The target is a DUF493 domain-containing protein from Gammaproteobacteria.

Target sequence: MSNDTLLEFPCEFPIKMMGKDTDEFHATARALVEKHTGPLDDTRIQTAQSRNGRFVSITVTVEAVSQQQLDAIYTDVSAHEAVLMAL

Starting minibinder: SKEAIRKYRMKPPALALKQQMAGMAEIEKGNKELNAKLANLTAQVDKLTPDDLDKLIAIAKQAEALAEQYAEQVPDQLELIQDFIDHLEQ

Modelled complex:
């Protein structure tokens, strides 16, 4: 049983971002991912409120084509001030 | 598979938890007891391997308990840590 099993690409990979529930965050979350994937169909984007509604989660399910692509997305997402948490 | 995604993605969750603990430490920067506990939890996260997702969840629950003690001061971190735990336990 290996803890180092790598993802097989392409794969469906969910990227969750947490932020304040503003139009700016919704647009930013989509744009950060689309920079690396191109235009996303709206069905790939799901939102939910945090436990007490202080934040919104935006989950973008991408068809990831490589580890490099995923790493690039997470680098941009984690660096953006509007993204309070990336999972 | 779900387990493969969970094991592969250890780095973003570990970073996310450390960022929330660092936020608590900054908000409560005069609180030496809390900051010592958060530094200890941060050190534990830094020692985890991709095989240790269960340990990451356990550390997050300790961070949640600390955030609950200071909920009036760190309500954002408390709610983000709670969402973190819910996410990883799915």
């Amino acid at each position: 049983m290996s803890n180092d099993t790598l993802l097989e690409f392409p794969c469906e990979f969910p990227i969750k971002m947490m932020g304040k529930d503003t139009d700016e965050f919704h647009a930013t979350a989509r744009a950060l991912v689309e920079k690396h994937t191109g235009p996303l169909d709206d069905t790939r984007i799901q939102t939910a409120q945090s436990r007490n509604g202080r934040f919104v989660s935006i989950t973008v399910t991408v068809e990831a084509v490589s580890q490099q692509q995923l790493d690039a997305i997470y680098t941009d997402v984690s660096a953006h001030e509007a993204v309070l948490m990336a999972l | 598979s779900k387990e493969a995604i969970r094991k592969y993605r250890m780095k973003p969750p570990a970073l996310a938890l450390k960022q929330q603990m660092a936020g608590m430490a900054e908000i409560e920067k005069g609180n030496k007891e809390l900051n010592a506990k958060l530094a200890n939890l941060t050190a534990q996260v830094d020692k985890l391997t991709p095989d240790d997702l269960d340990k990451l969840i356990a550390i997050a629950k300790q961070a949640e308990a600390l955030a609950e003690q200071y909920a009036e001061q760190v309500p954002d971190q408390l709610e983000l840590i709670q969402d973190f735990i819910d996410h990883l336990e799915q």

All structures and outcomes here come from computational prediction; no binding was measured.

## Variant 1

The binder's edits are aspartate 51 to glutamine and leucine 80 to tryptophan. Asp51, in a loop, grazes target Asn3; Leu80, in helix 4, nestles among target Met18, Phe55, Leu84 and Met85. Is this variant a stronger or weaker binder than its parent, the starting design?

Result: Predicted weaker, so the parent stays. Gln51 remains peripheral, while Trp80 loses target Met18 and Leu84 and the binder repositions. The large indole probably does not fit this hydrophobic patch.

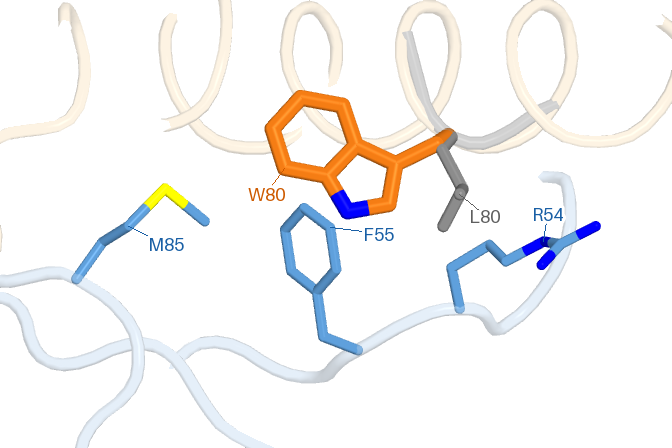
Leucine 80 to tryptophan near target Arg54, Phe55 and Met85, with the old binder overlaid on the new pose (old side chain gray, new orange, target blue). These views use one predicted model apiece and draw its polar contacts as dashes; the text goes by what most predictions agree on, which may be fewer bonds.

## Variant 2

Isoleucine 5 to valine edits a helix 1 contact with target Phe13. Glutamate 79 to leucine replaces a helix 4 residue that hydrogen-bonds to the target's Ser50–Arg54 loop and pairs with Arg54. What happens to complex formation?

Result: It is predicted to be disfavoured. Val5 adds target Leu7, but Leu79 only rests against the loop. Losing the carboxylate's bonds is the likelier cause.

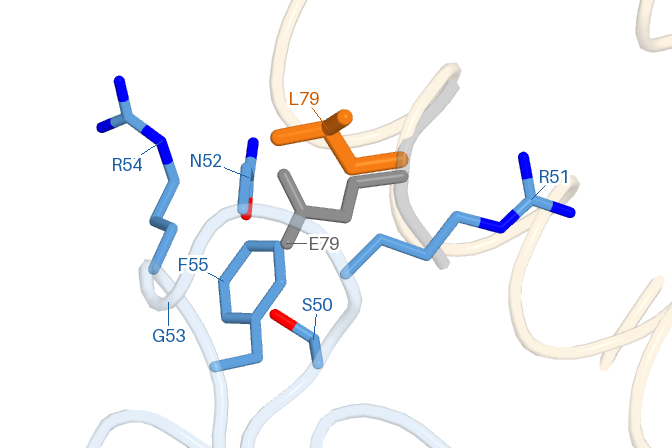
Glutamate 79 to leucine beside target Ser50 through Phe55.

## Variant 3

The binder takes isoleucine 5 to methionine and alanine 16 to glycine. These helix 1 residues touch target Phe13 and Met85, respectively. Gain, loss or wash?

Result: A large predicted loss. Met5 keeps Phe13 and adds target Pro14, while Gly16 hardly reaches Met85. Glycine may cost both contact and helix stability.

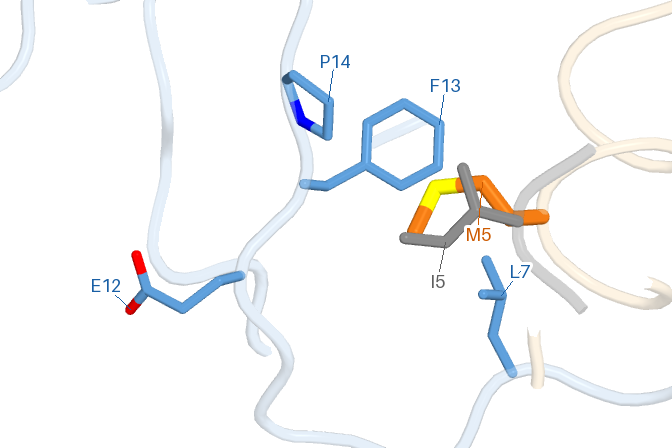
Isoleucine 5 to methionine near target Leu7, Phe13 and Pro14.

## Variant 4

Leucine 80 to tyrosine, at the hydrophobic patch, accompanies histidine 87 to lysine, where the binder meets target Lys16 and Leu87. Is binding increased, decreased or unchanged?

Result: Sharply decreased, by prediction. The binder cannot be placed reliably, so its contacts offer no explanation. A bulky phenol in the patch, or a positive charge near target Lys16, could be responsible.

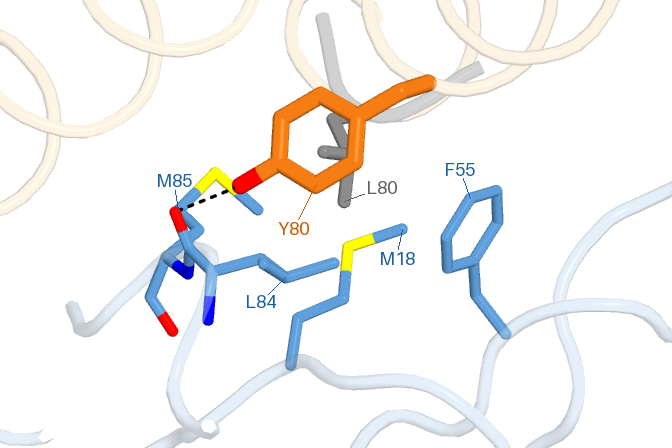
Leucine 80 to tyrosine with target Met18, Phe55, Leu84 and Met85.

## Variant 5

The edits are arginine 9 to glutamine and aspartate 83 to phenylalanine. Arg9 touches target Phe13 and bonds to the backbone of target Leu87; Asp83 pairs with target Lys16 and touches Met18. Stronger or weaker than the parent?

Result: Neither; predicted affinity is about on par, and the parent stays. Both polar links disappear, but Phe83 spreads across target Met18, Phe55 and their neighbours, which may compensate.

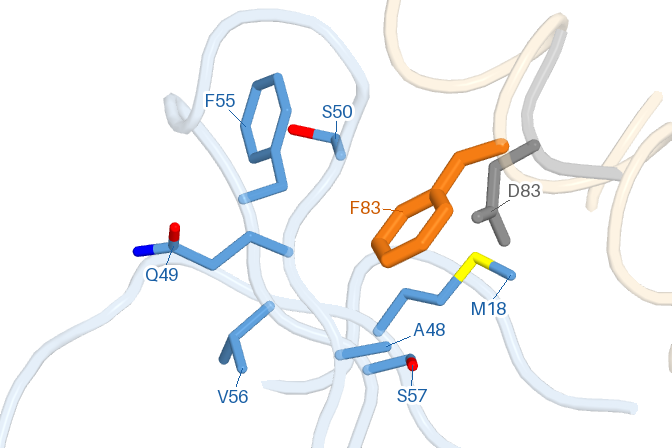
Aspartate 83 to phenylalanine among target Met18, Ser50, Phe55 and Ser57.

## Variant 6

Lysine 7 to valine edits a residue that skims target Asn3, and leucine 80 to valine shortens the side chain in the hydrophobic patch. How does complex formation respond?

Result: It is predicted to be strongly disfavoured. Val7 meets target Leu6 and Val80 keeps leucine's partners, so contacts do not explain the drop. Valine may fill the patch less well, and it is a poorer helix former.

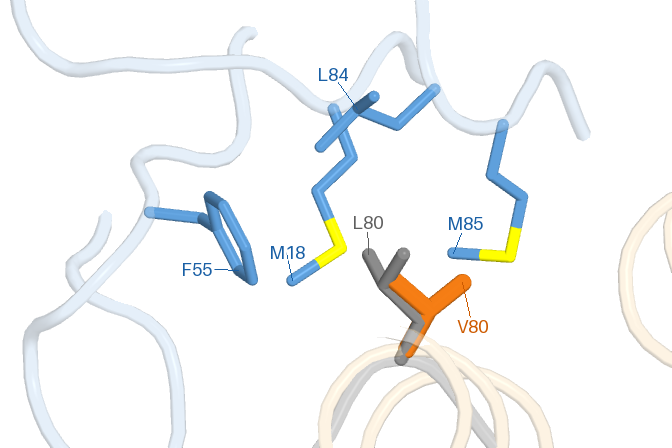
Leucine 80 to valine against target Met18, Phe55, Leu84 and Met85.

## Variant 7

Proline 50 to lysine alters a binder loop that brushes target Asn3. Leucine 80 to isoleucine moves a branch point within the patch. Gain, loss or wash?

Result: A large predicted loss. Lys50 has no lasting target contact, and Ile80 touches the same residues as leucine. Side-chain shape may matter beyond hydrophobicity, though the proline edit could contribute.

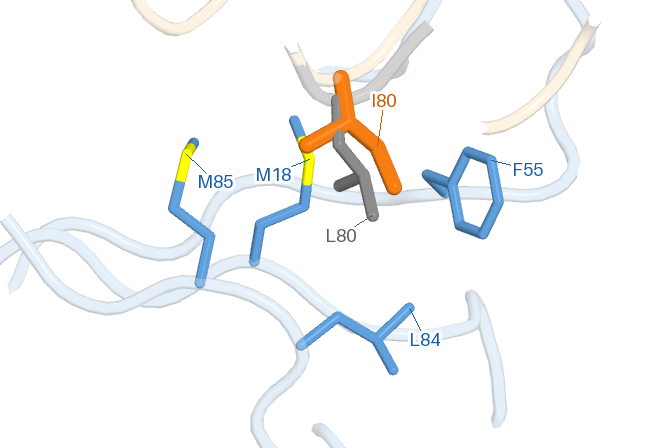
Leucine 80 to isoleucine against target Met18, Phe55, Leu84 and Met85.

## Variant 8

Aspartate 51 to asparagine, at the fringe near target Asn3, comes with aspartate 76 to glutamate. Asp76 forms a salt bridge with target Arg54 and touches Phe55. Does binding rise, fall or hold?

Result: It is predicted to hold, and neither edit is kept. Asn51 loses its faint contact. Glu76 still touches Arg54 and Phe55 but pairs with target Lys20, apparently an even exchange.

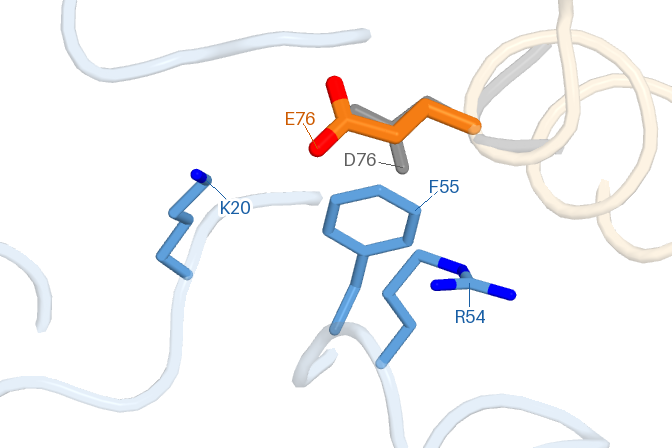
Aspartate 76 to glutamate near target Lys20, Arg54 and Phe55.

## Variant 9

Arginine 9 to serine replaces a contact with target Phe13 and Leu87, and leucine 80 to phenylalanine puts a ring in the patch. Is this a stronger or weaker binder?

Result: Predicted weaker. The binder settles differently, with Ser9 meeting target Tyr74 and Ala86, and Phe80 losing target Leu84 and Met85. The ring may suit the patch poorly, though either edit could drive the movement.

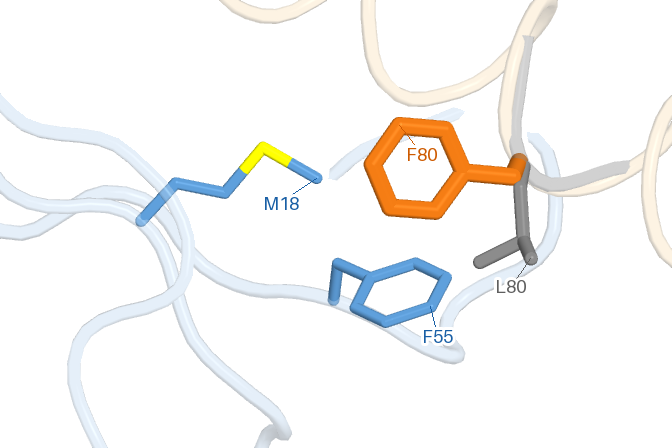
Leucine 80 to phenylalanine near target Met18 and Phe55, with the old binder overlaid on the new pose.

## Variant 10

The edits are glutamine 20 to asparagine and glutamate 79 to tyrosine. Gln20 bonds to the backbone of target Leu84, and Glu79 to the target's Ser50–Arg54 loop. Is complex formation favoured?

Result: It is predicted to be strongly disfavoured. Asn20 touches target Met85, and Tyr79 lies against the loop without bonding to it. A ring seems a poor substitute for the carboxylate.

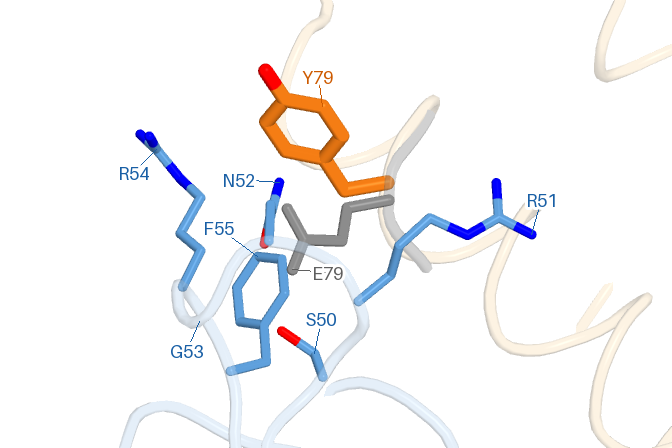
Glutamate 79 to tyrosine beside target Ser50 through Phe55.

## Variant 11

Isoleucine 5 to methionine, facing target Phe13, is paired with phenylalanine 84 to leucine, facing target Met85 and Leu87. Gain, loss or wash?

Result: A predicted gain, and this becomes the parent. Met5 reaches target Leu7 and Cys11 as well as Phe13, while binder Leu84 keeps the ring's partners. Binder Asp83 trades target Lys16 for Ser50 and the Arg51 backbone. The flexible chains may fit more closely, but neither edit alone can be credited.

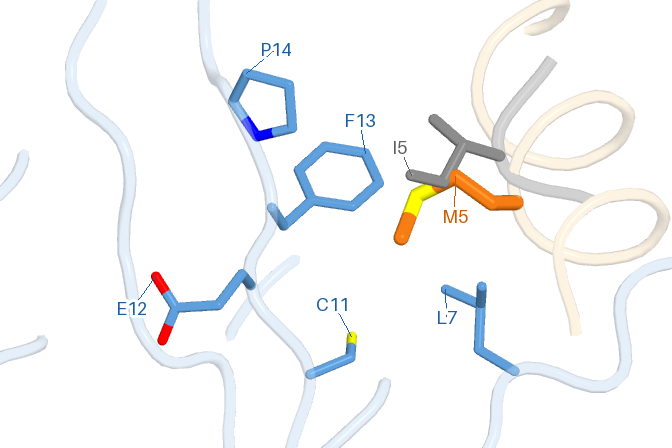
Isoleucine 5 to methionine near target Leu7, Cys11 and Phe13.

## Variant 12

The binder takes proline 13 to threonine and aspartate 83 to glutamate. Pro13 touches target Leu87; Asp83 meets target Met18, Ser50 and the Arg51 backbone. Is binding increased, decreased or unchanged?

Result: Predicted to increase, making this the new parent. Both positions keep their partners, but binder Tyr8 gains hydrogen bonds to the backbone of target Leu70 and Asp71. Removing a proline may let helix 1 seat better, though the edits are not separated.

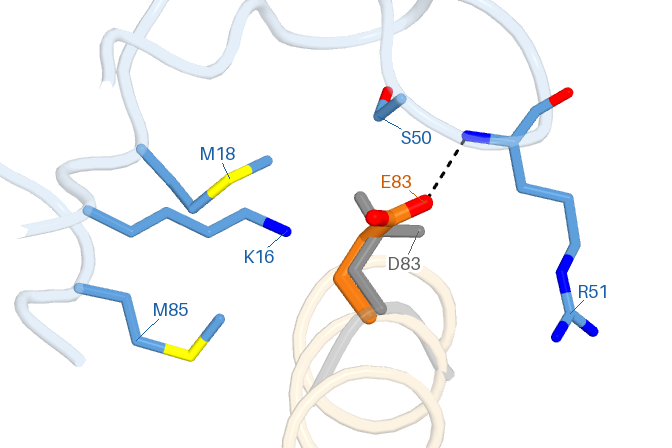
Aspartate 83 to glutamate near target Met18, Ser50 and Arg51.

## Variant 13

Tyrosine 8 to aspartate replaces a ring lodged among target Leu7, Phe13, Leu70 and Tyr74 and bonded to Asp71. Alanine 16 to proline edits the contact with target Met85. Stronger or weaker than the parent?

Result: Predicted weaker. The binder moves, and Asp8 only grazes target Leu6, while Pro16 touches target Met85 and Leu87. Losing the ring probably hurts, and proline may also distort the helix.

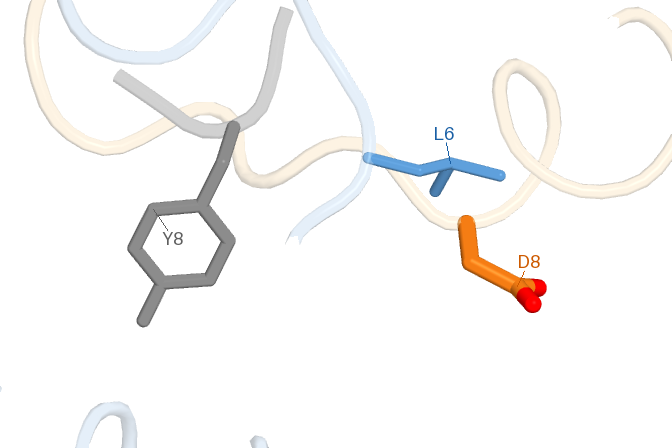
Tyrosine 8 to aspartate near target Leu6, with the old binder overlaid on the new pose.

## Variant 14

Lysine 7 to threonine, skimming target Asn3, joins glutamine 20 to isoleucine, at the bond to target Leu84's backbone. What is the effect on complex formation?

Result: It is predicted to be about the same, so the parent stays. Thr7 brushes target Thr5, and Ile20 scarcely reaches target Met85. The lost hydrogen bond appears dispensable.

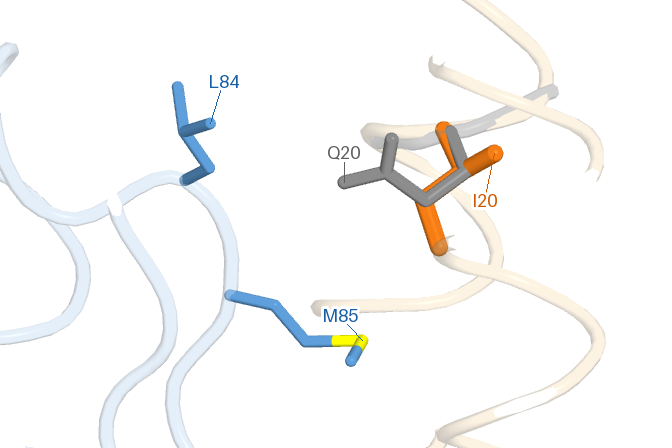
Glutamine 20 to isoleucine near target Leu84 and Met85.

## Variant 15

The edits are lysine 11 to glycine and proline 50 to methionine, where the binder touches target Asn3 and Met1, respectively. Gain, loss or wash?

Result: A predicted wash, and neither is kept. Both new residues merely skim the target's N-terminal tail, which is probably too mobile for these contacts to matter much.

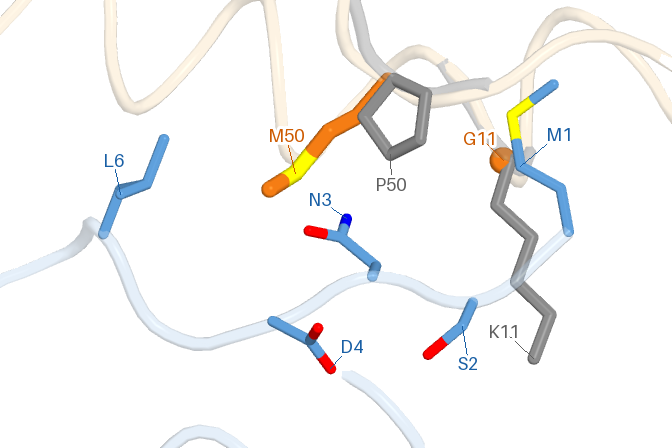
Proline 50 to methionine and lysine 11 to glycine near target Met1, Asn3 and Asp4.

## Variant 16

Glutamine 20 to asparagine shortens the residue bonded to target Leu84, and leucine 48 to methionine edits a loop residue grazing target Met1. Does binding rise, fall or hold?

Result: It is predicted to hold, leaving the parent in place. Asn20 touches target Met85, and Met48 makes no stable contact. This tolerance points to Tyr79 as the main problem in variant 10.

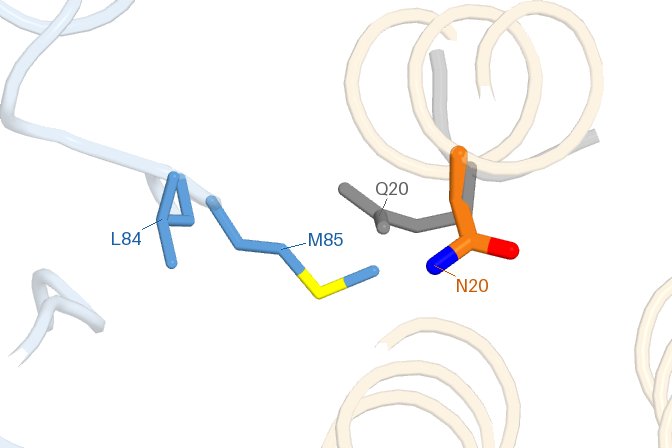
Glutamine 20 to asparagine near target Leu84 and Met85.

## Variant 17

Proline 75 to glutamate, against target Arg54, comes with glutamate 79 to leucine, at the hydrogen bonds to the Ser50–Arg54 loop. Is the variant stronger or weaker?

Result: Predicted much weaker. Glu75 and binder Glu72 form salt bridges with Arg54, but Leu79 cannot bond to the loop. Nearby charge pairs apparently cannot replace that precisely placed carboxylate.

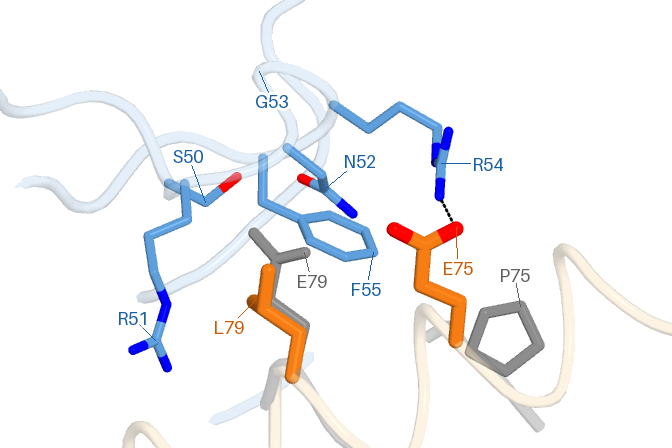
Glutamate 79 to leucine and proline 75 to glutamate beside target Ser50 through Phe55.

## Variant 18

Aspartate 76 to leucine replaces a partner of target Arg54 and Phe55, and leucine 80 to phenylalanine enlarges the residue in the patch. How does complex formation fare?

Result: It is predicted to be strongly disfavoured. Leu76 keeps Phe55 but loses the salt bridge, and binder Glu79 loses its bond to the Arg54 backbone. Phe80 retains leucine's partners, so lost charge and crowding are both plausible causes.

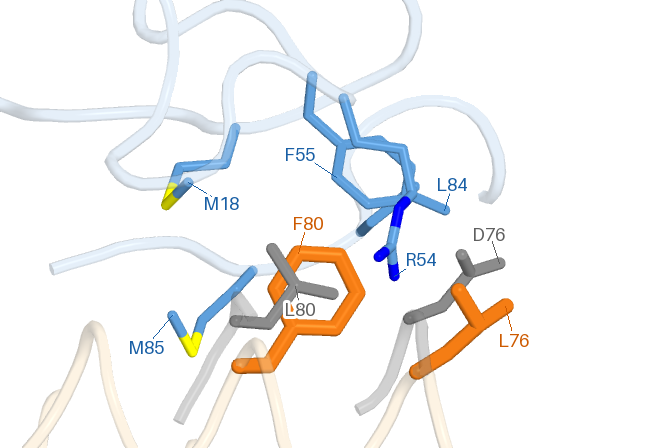
Leucine 80 to phenylalanine and aspartate 76 to leucine near target Met18, Arg54, Phe55, Leu84 and Met85.

## Variant 19

Threonine 13 to lysine edits the contact with target Leu87. Glutamate 83 to aspartate shortens the residue meeting target Met18, Ser50 and Arg51. Gain, loss or wash?

Result: A predicted wash, so the parent stays. Lys13 hardly reaches Leu87, and Asp83 exchanges its Arg51 bond for a salt bridge with target Lys16. Neither threonine nor glutamate seems essential.

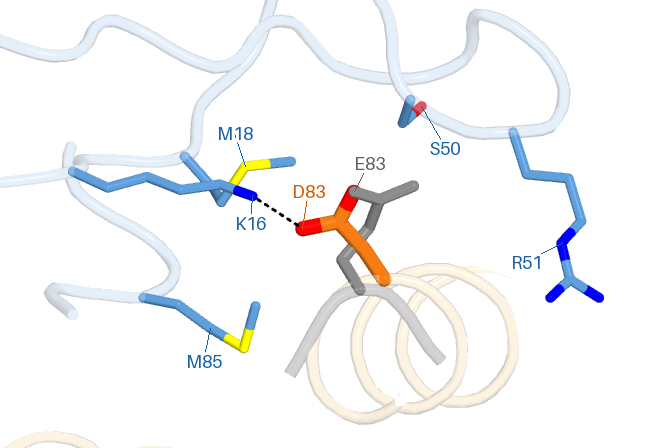
Glutamate 83 to aspartate near target Lys16, Met18, Ser50 and Arg51.

## What the target wants

The best design is variant 12, predicted to bind far better than the start. It carries isoleucine 5 to methionine, proline 13 to threonine, aspartate 83 to glutamate and phenylalanine 84 to leucine.

Final sequence: SKEAMRKYRMKPTALALKQQMAGMAEIEKGNKELNAKLANLTAQVDKLTPDDLDKLIAIAKQAEALAEQYAEQVPDQLELIQELIDHLEQ

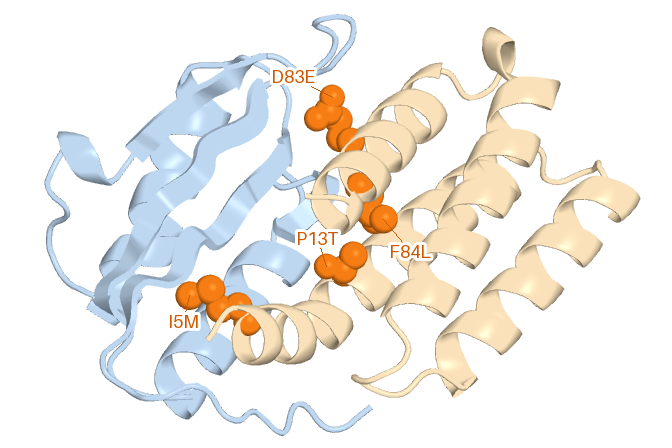
The final complex, with the target pale blue, the binder pale orange and side chains that differ from the start as orange spheres.

Because edits come in pairs, single-position lessons are inferences. On binder helix 4, the predictions favor Glu79 to grip the target's Ser50–Arg54 loop, an acid at 76 near target Arg54, and Leu80 in the patch of target Met18, Phe55, Leu84 and Met85. The best design also sets its Leu84 against target Met85 and Leu87.

On helix 1, they favor Tyr8 for its ring and hydrogen bonds, Ala16 against target Met85, and a hydrophobic residue such as Met5 against target Leu7 and Phe13. Binder positions 20 and 83 look tolerant, as does 13 once its proline is gone.

The predictions argue against aromatic or beta-branched residues at 80, leucine or tyrosine at 79, aspartate at 8, and glycine or proline at 16.